Target, a CdiI immunity protein domain-containing protein from Corallococcus: MSGLPPDDVLADYLAQELRPDANRAQGMLNVLASLRQGRRERWDVTGETWSLELNRARASIHSEVAIPGRSQDLPLEEFEDAIRSWLEFMELSRAH

Starting binder, a nanobody (VHH): QVQLVESGGGLVRPGGSLRLSCAASGSTFIIVIMGWYRQAPGKQRELVARILSPRVTRYADSVKGRFTISRDNAKNAVYLQMNSLKPEDTAVYYCNARVYEGTLTDYWGQGTQVTVSS

The two are predicted to dock like this:
């Protein structure tokens, strides 16, 4: 029993897939806006390391490489909050 | 390297309140998640609360409604407001930060004792 934080899928996704790259984060925010505005009903992508399934209500993140499989499902607005926080964290790290 | 410094522990009677604070310092890094864990004698360390953003939080079932986690990103600090404390909340409370510095790394504070007794 390690006592490590549970459900680190979201943190791993931010670090590994979005990376400290504002363009990737902004691109994701544009996709999320299109879902919120009804311009699309879902957005799915399968990468080598991570797959992401979005609809207007939820985000589902799946690891393509972990054994056993790792995934996290959360409300879309919480996923959006995490993306915006990631951008803020990047800006704050430059100040230090 | 990230250093975490906790404060705010102490002795309190059942029903009382305490506020724990933890500040992170060090070289360039991105703090993704901050949180609090606790360990009572003879027990495994357990999650108490963690926060990425104000709406992206998680609490242990045993503390929901009594404890509130918050974060000040500009200060790299995390806080735990503990209300309606019970004897079973007695433990050493550890600050945790999951930090991006090329990879994700967990950092831990040295812990602060919280004792709830009549």
């Amino acid at each position: 029993m390690s006592g490590l934080p549970p459900d680190d899928v979201l943190a791993d996704y931010l670090a590994q897939e979005l990376r400290p790259d504002a363009n990737r984060a902004q691109g994701m925010l544009n996709v999320l806006a299109s879902l919120r505005q009804g311009r699309r009903e879902r957005w799915d992508v399968t990468g080598e390391t991570w797959s992401l399934e979005l609809n207007r209500a939820r985000a589902s993140i799946h690891s393509e490489v972990a054994i056993p499989g790792r995934s996290q499902d959360l409300p879309l607005e919480e996923f959006e909050d995490a993306i915006r926080s990631w951008l803020e964290f990047m800006e704050l790290s430059r100040a230090h | 390297q990230v250093q975490l410094v906790e404060s705010g522990g102490g002795l309190v009677r059942p029903g009382g309140s305490l506020r724990l604070s933890c500040a992170a310092s060090g070289s360039t890094f991105i703090i993704v998640i901050m949180g609090w864990y606790r360990q009572a004698p003879g027990k495994q360390r357990e999650l108490v609360a963690r926060i990425l953003s104000p709406r992206v939080t998680r609490y242990a079932d045993s503390v929901k409604g009594r404890f509130t986690i918050s974060r000040d990103n500009a200060k790299n600090a995390v806080y735990l407001q503990m209300n309606s404390l019970k004897p079973e909340d007695t433990a050493v409370y550890y600050c945790n930060a999951r930090v991006y510095e090329g990879t994700l790394t967990d950092y831990w504070g040295q812990g602060t004792q919280v004792t709830v007794s009549s």

The site is largely helical. It has an acidic side (target D7, D8, D12, E78 and D81), a loop bearing P5 and P6, and hydrophobic surface around L10, L14, A15, W86, F89 and M90. Numbering is sequential along each chain, not an antibody scheme, and every edit is to the binder. Nothing here is measured: structures and binding effects are all computational predictions.

## Design 1: T28->S

T28, in CDR1, grazes target S93 and H96. T28->S is likely a wash for predicted binding. Serine holds no lasting contact, suggesting that threonine's methyl group adds little. The edit is set aside.

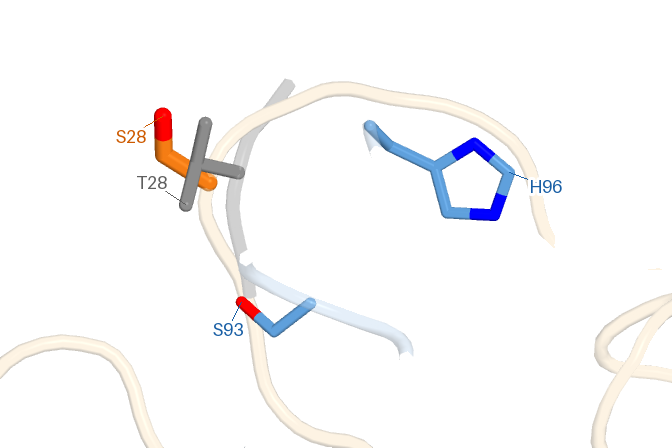
T28->S near target S93 and H96, with the old side chain gray, the new one orange and target residues blue. Dashes in these pictures mark polar contacts in a single prediction; the text follows the consensus of the predictions, so the two can differ.

## Design 2: T28->P

The same threonine beside target S93 and H96 becomes proline. Relative to the working design, T28->P is predicted to be neutral for binding. Proline also makes no stable contact, so this peripheral position seems tolerant. T28 stays.

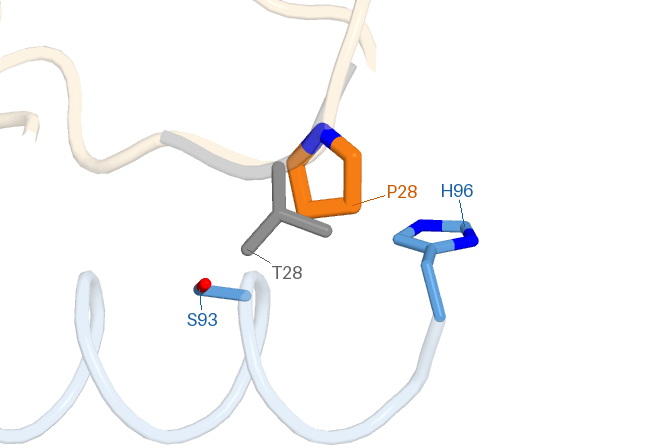
T28->P near target S93 and H96.

## Design 3: T28->S, I31->V, E101->R, T103->P

In CDR1, T28 grazes target S93 and H96, and I31 brushes F89. E101 and T103, in CDR3, have no lasting contact. The predicted consequence is strengthened binding, and all four edits enter the working design.

V31 still brushes F89 and the other three stay clear, while binder I33 gains target D8 and binder W108 gains P5. Swapping glutamate for arginine may suit an acidic site, but no single edit can be credited.

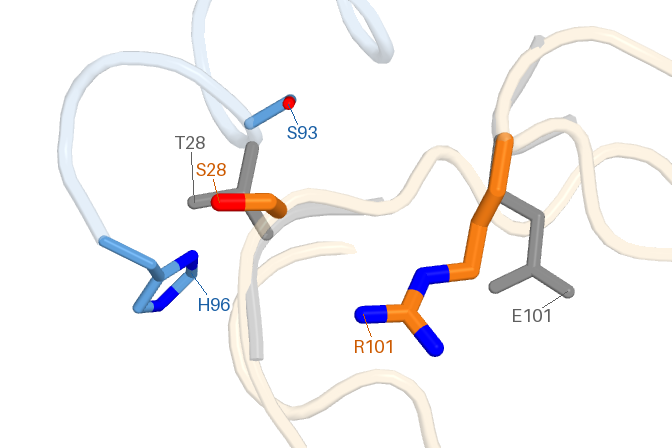
T28->S and E101->R, with target S93 and H96.

## Design 4: L52->Q

L52, in CDR2, rests against target L10 and A82. With L52->Q in place, the modelled binder falls far short of the working design. Glutamine keeps L10 but loses A82, and its polar amide probably suits this hydrophobic patch poorly. L52 stays.

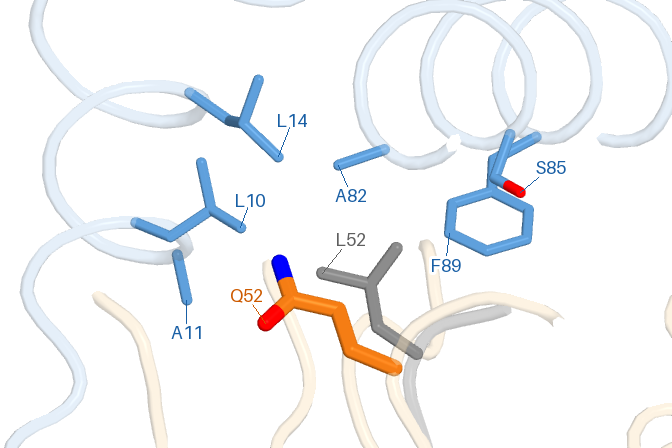
L52->Q among target L10, L14, A82 and F89.

## Design 5: I30->L

I30, in CDR1, nestles against target W86, F89 and M90. I30->L is likely a large setback for predicted binding. Leucine reaches the same residues, though binder R98 loses its packing against target D8. Branching may matter, but the contacts do not explain so large a drop. I30 stays.

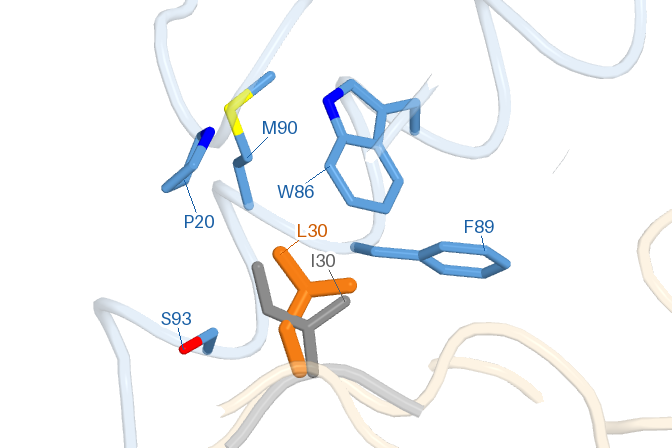
I30->L against target W86, F89 and M90.

## Design 6: Y100->P

Y100, in CDR3, lies across target A15 and P20. Y100->P is predicted to be highly detrimental to binding. Proline only skims A15, R19 and W86, and binder R55 loses its salt bridge to target D81. Losing the broad ring and constraining the loop may both contribute. Y100 stays.

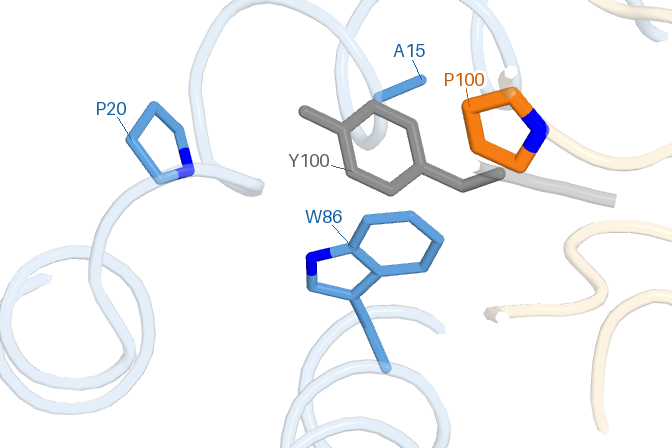
Y100->P near target A15, P20 and W86.

## Design 7: I33->V, P54->V, R58->Y, Y100->I

I33 touches target D8, R58 touches P6, and Y100 covers A15 and P20, while P54 has no stable contact. The predicted consequence is greatly weakened binding. No reliable bound arrangement emerges, so there are no new contacts to read and no one edit to blame. All are dropped.

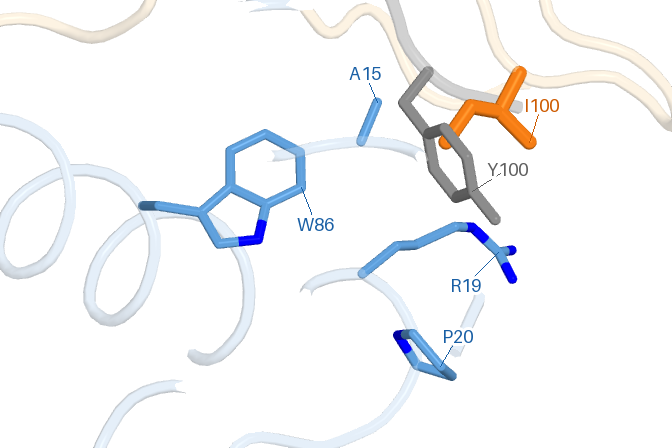
Y100->I, with target A15, R19, P20 and W86.

## Design 8: V31->I, L52->R, R55->N, R98->E

V31 brushes target F89, and L52 meets L10 and A82. R55 lies by target E77 and forms a salt bridge with D81, and R98 forms one with D8. With these edits, the binder is predicted to underperform the working design badly, and its placement is uncertain. Charge in a hydrophobic patch and the removal of arginines facing acids are plausible causes, inseparable here. None is kept.

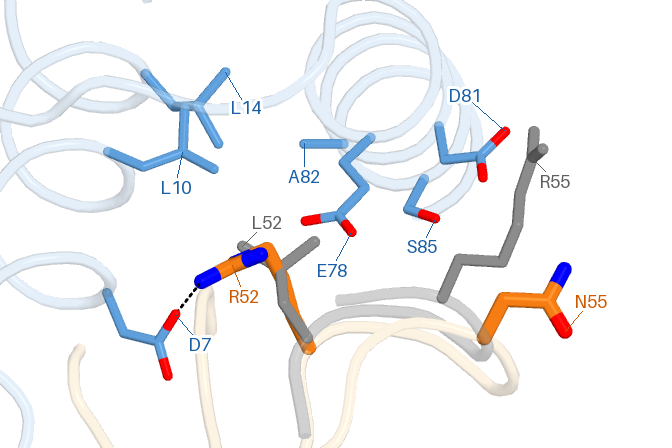
L52->R and R55->N, with target L10, L14, D81 and A82.

## Design 9: L52->F, S53->M, R55->I, D106->S

L52 meets target L10 and A82, S53 skims D81 and S85, R55 pairs with D81, and D106 touches P5. The set is likely a major setback for predicted binding and is dropped. The model cannot settle on a complex. Crowding in CDR2 or removing R55's charge could be responsible.

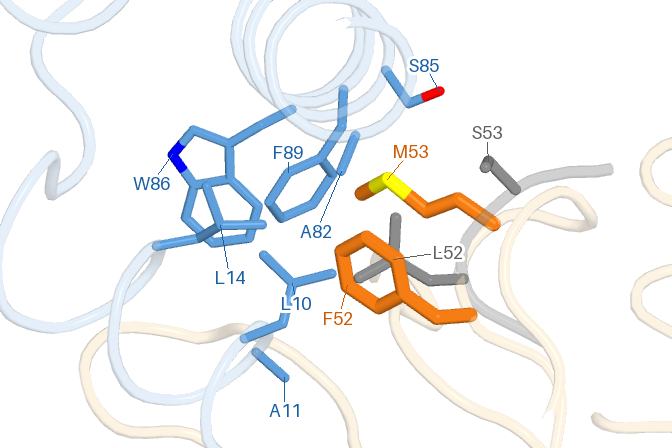
L52->F and S53->M, with target L10, A82, S85 and F89.

## Design 10: T57->I

T57, in CDR2, has no lasting target contact. T57->I is predicted to be highly beneficial for binding and joins the working design.

Isoleucine also stays off the target, but the interface adjusts. Binder I33 moves from target D8 to D7, binder L47 meets P6, and binder R50 hydrogen-bonds to the P6 backbone. Binder Y37 and R45 release target P5 and G3. The effect seems indirect, perhaps because isoleucine steadies the strand between binder V56 and R58.

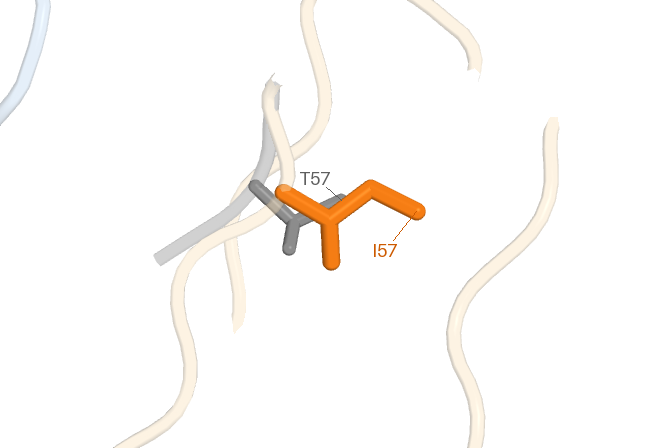
T57->I, with no target residue close enough to draw.

## Design 11: V56->Y

V56, in CDR2, fits against target D7, L10 and E78. The predicted consequence of V56->Y is much weaker binding. Tyrosine hydrogen-bonds to target D8 and Q72 and touches L10 and L74, but binder R50 loses its bond to the P6 backbone. The ring probably displaces more than its new bonds repay. V56 stays.

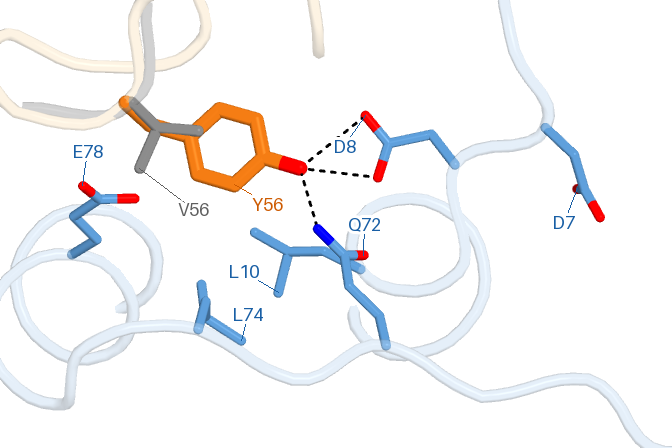
V56->Y among target D8, L10, Q72 and L74.

## Design 12: I33->L, R58->Q, R98->K, L104->W

I33 touches target D7 and A11, and L104 touches D12 and A15. R58 forms salt bridges with target D7 and E78, and R98 with D8 and D12. With these edits, the modelled binder trails the working design by far, and none is kept.

L33 only grazes A11, Q58 disengages, and K98 bonds to the backbone of target L4. W104 meets A11 and A15 and hydrogen-bonds to D12. The lost salt bridges are a plausible cause, though the edits are confounded.

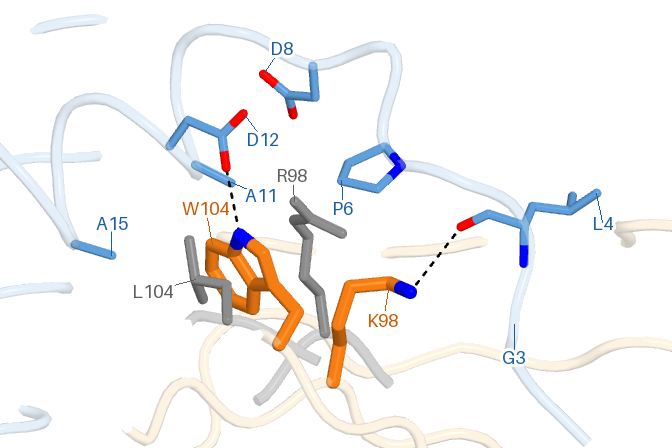
L104->W and R98->K, with target L4, D8, A11, D12 and A15.

## Design 13: R58->L

R58, at the end of CDR2, lies along target P6 and pairs with D7 and E78. R58->L is likely a large setback for predicted binding. Leucine holds no contact, and binder I30 slips off target W86 and M90. The charge probably helps anchor the whole binder. R58 stays.

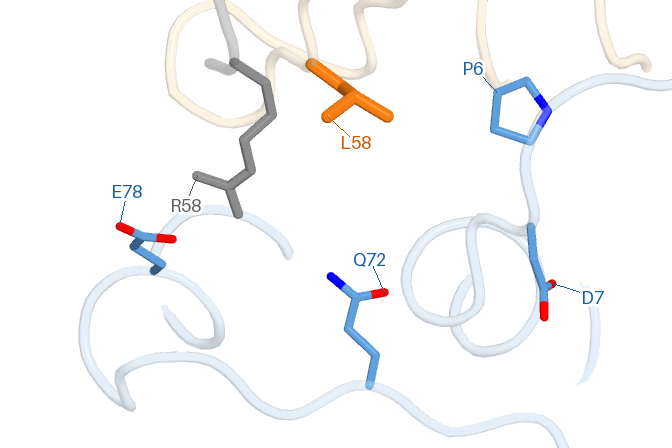
R58->L near target P6, D7 and E78.

## Design 14: R50->K

R50, in CDR2, touches target P6, hydrogen-bonds to its backbone and pairs with D8. R50->K is predicted to be strongly detrimental to binding. Lysine keeps the salt bridge but loses P6, suggesting that arginine's broad guanidinium group is needed to serve both partners. R50 stays.

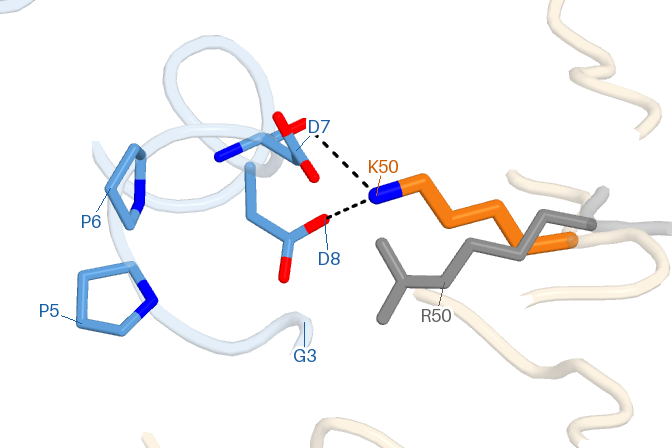
R50->K near target P6 and D8.

## Design 15: S53->Y

S53, in CDR2, hydrogen-bonds to target D81. The predicted consequence of S53->Y is sharply weakened binding. The binder shifts, tyrosine lands on target L92, and binder I30 leaves W86 and M90. There is probably too little room for a ring. S53 stays.

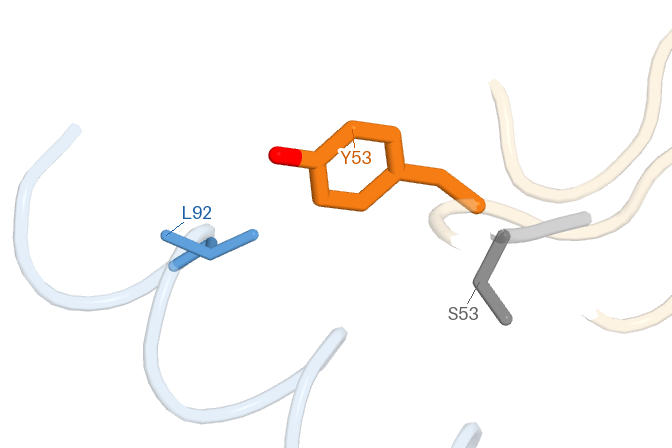
S53->Y with target L92, the old binder laid onto the new pose.

## Design 16: R98->K

R98, in CDR3, pairs with target D8 and D12 but sits near the like-charged R70. With R98->K in place, the modelled binder roughly matches the working design. Lysine retains only the D8 salt bridge, which appears sufficient. R98 is retained.

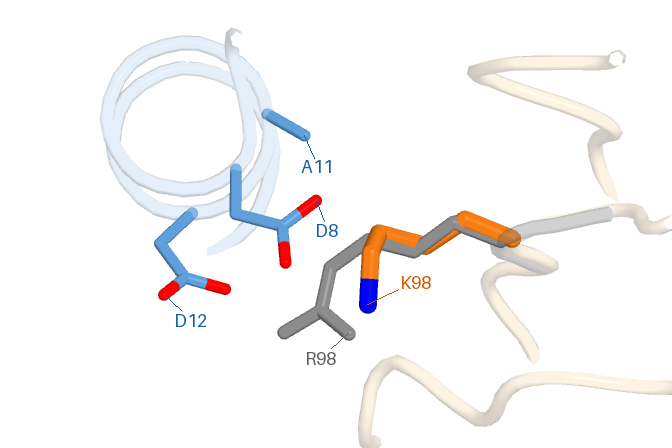
R98->K near target D8, A11 and D12.

## Design 17: I33->A

I33, in CDR1, touches target D7 and A11. I33->A is likely a setback for predicted binding. Alanine reaches neither, probably leaving a gap, although binder L52 picks up target A11. I33 stays.

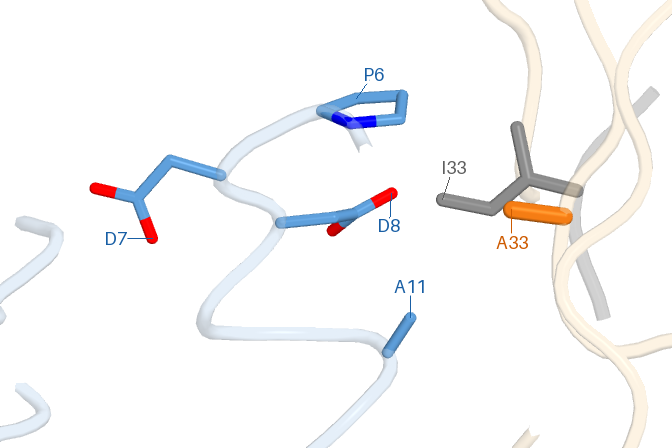
I33->A near target D7 and A11.

## Design 18: R98->Q

Here R98, the partner of target D8 and D12, becomes neutral. R98->Q is predicted to be detrimental to binding. Glutamine merely brushes target P6, D8 and A11. Since lysine is tolerated, positive charge seems to be what counts. R98 stays.

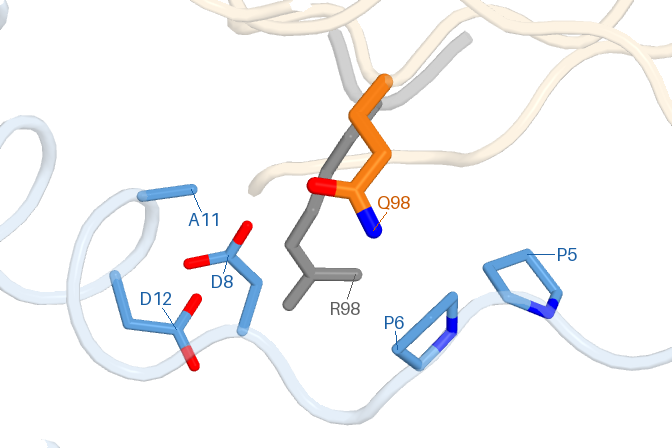
R98->Q near target P6, D8, A11 and D12.

## The resulting binder

The best overall is design 10, carrying T28->S, I31->V, E101->R, T103->P and T57->I. It is predicted to bind far better than the start, with a confidently modelled interface.

Its sequence: QVQLVESGGGLVRPGGSLRLSCAASGSSFIVVIMGWYRQAPGKQRELVARILSPRVIRYADSVKGRFTISRDNAKNAVYLQMNSLKPEDTAVYYCNARVYRGPLTDYWGQGTQVTVSS

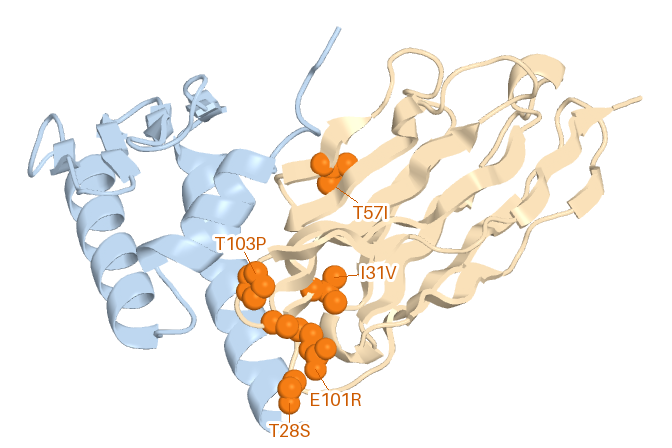
The final complex, with the target pale blue, the binder pale orange and changed side chains as orange spheres.

## What this target wants

The predictions favor positive charge facing the target's acids: arginine at binder 50 for D8 and the P6 backbone, arginine at 58 for D7 and E78, and arginine or lysine at 98 for D8.

They also favor closely fitted packing: binder I30 against target W86, F89 and M90, L52 against L10, L14 and A82, I33 against D7 and A11, and Y100 over A15 and P20. Binder 53 and 56 appear to need small side chains, serine for target D81 and valine for L10. Isoleucine is favored at binder 57 despite making no direct contact, while 28 is tolerant.

The predictions argue against neutralizing binder 58 or 98, bulky rings at 53 or 56, a polar group at 52, alanine at 33 and proline at 100. Even the conservative I30->L and R50->K are predicted to cost heavily.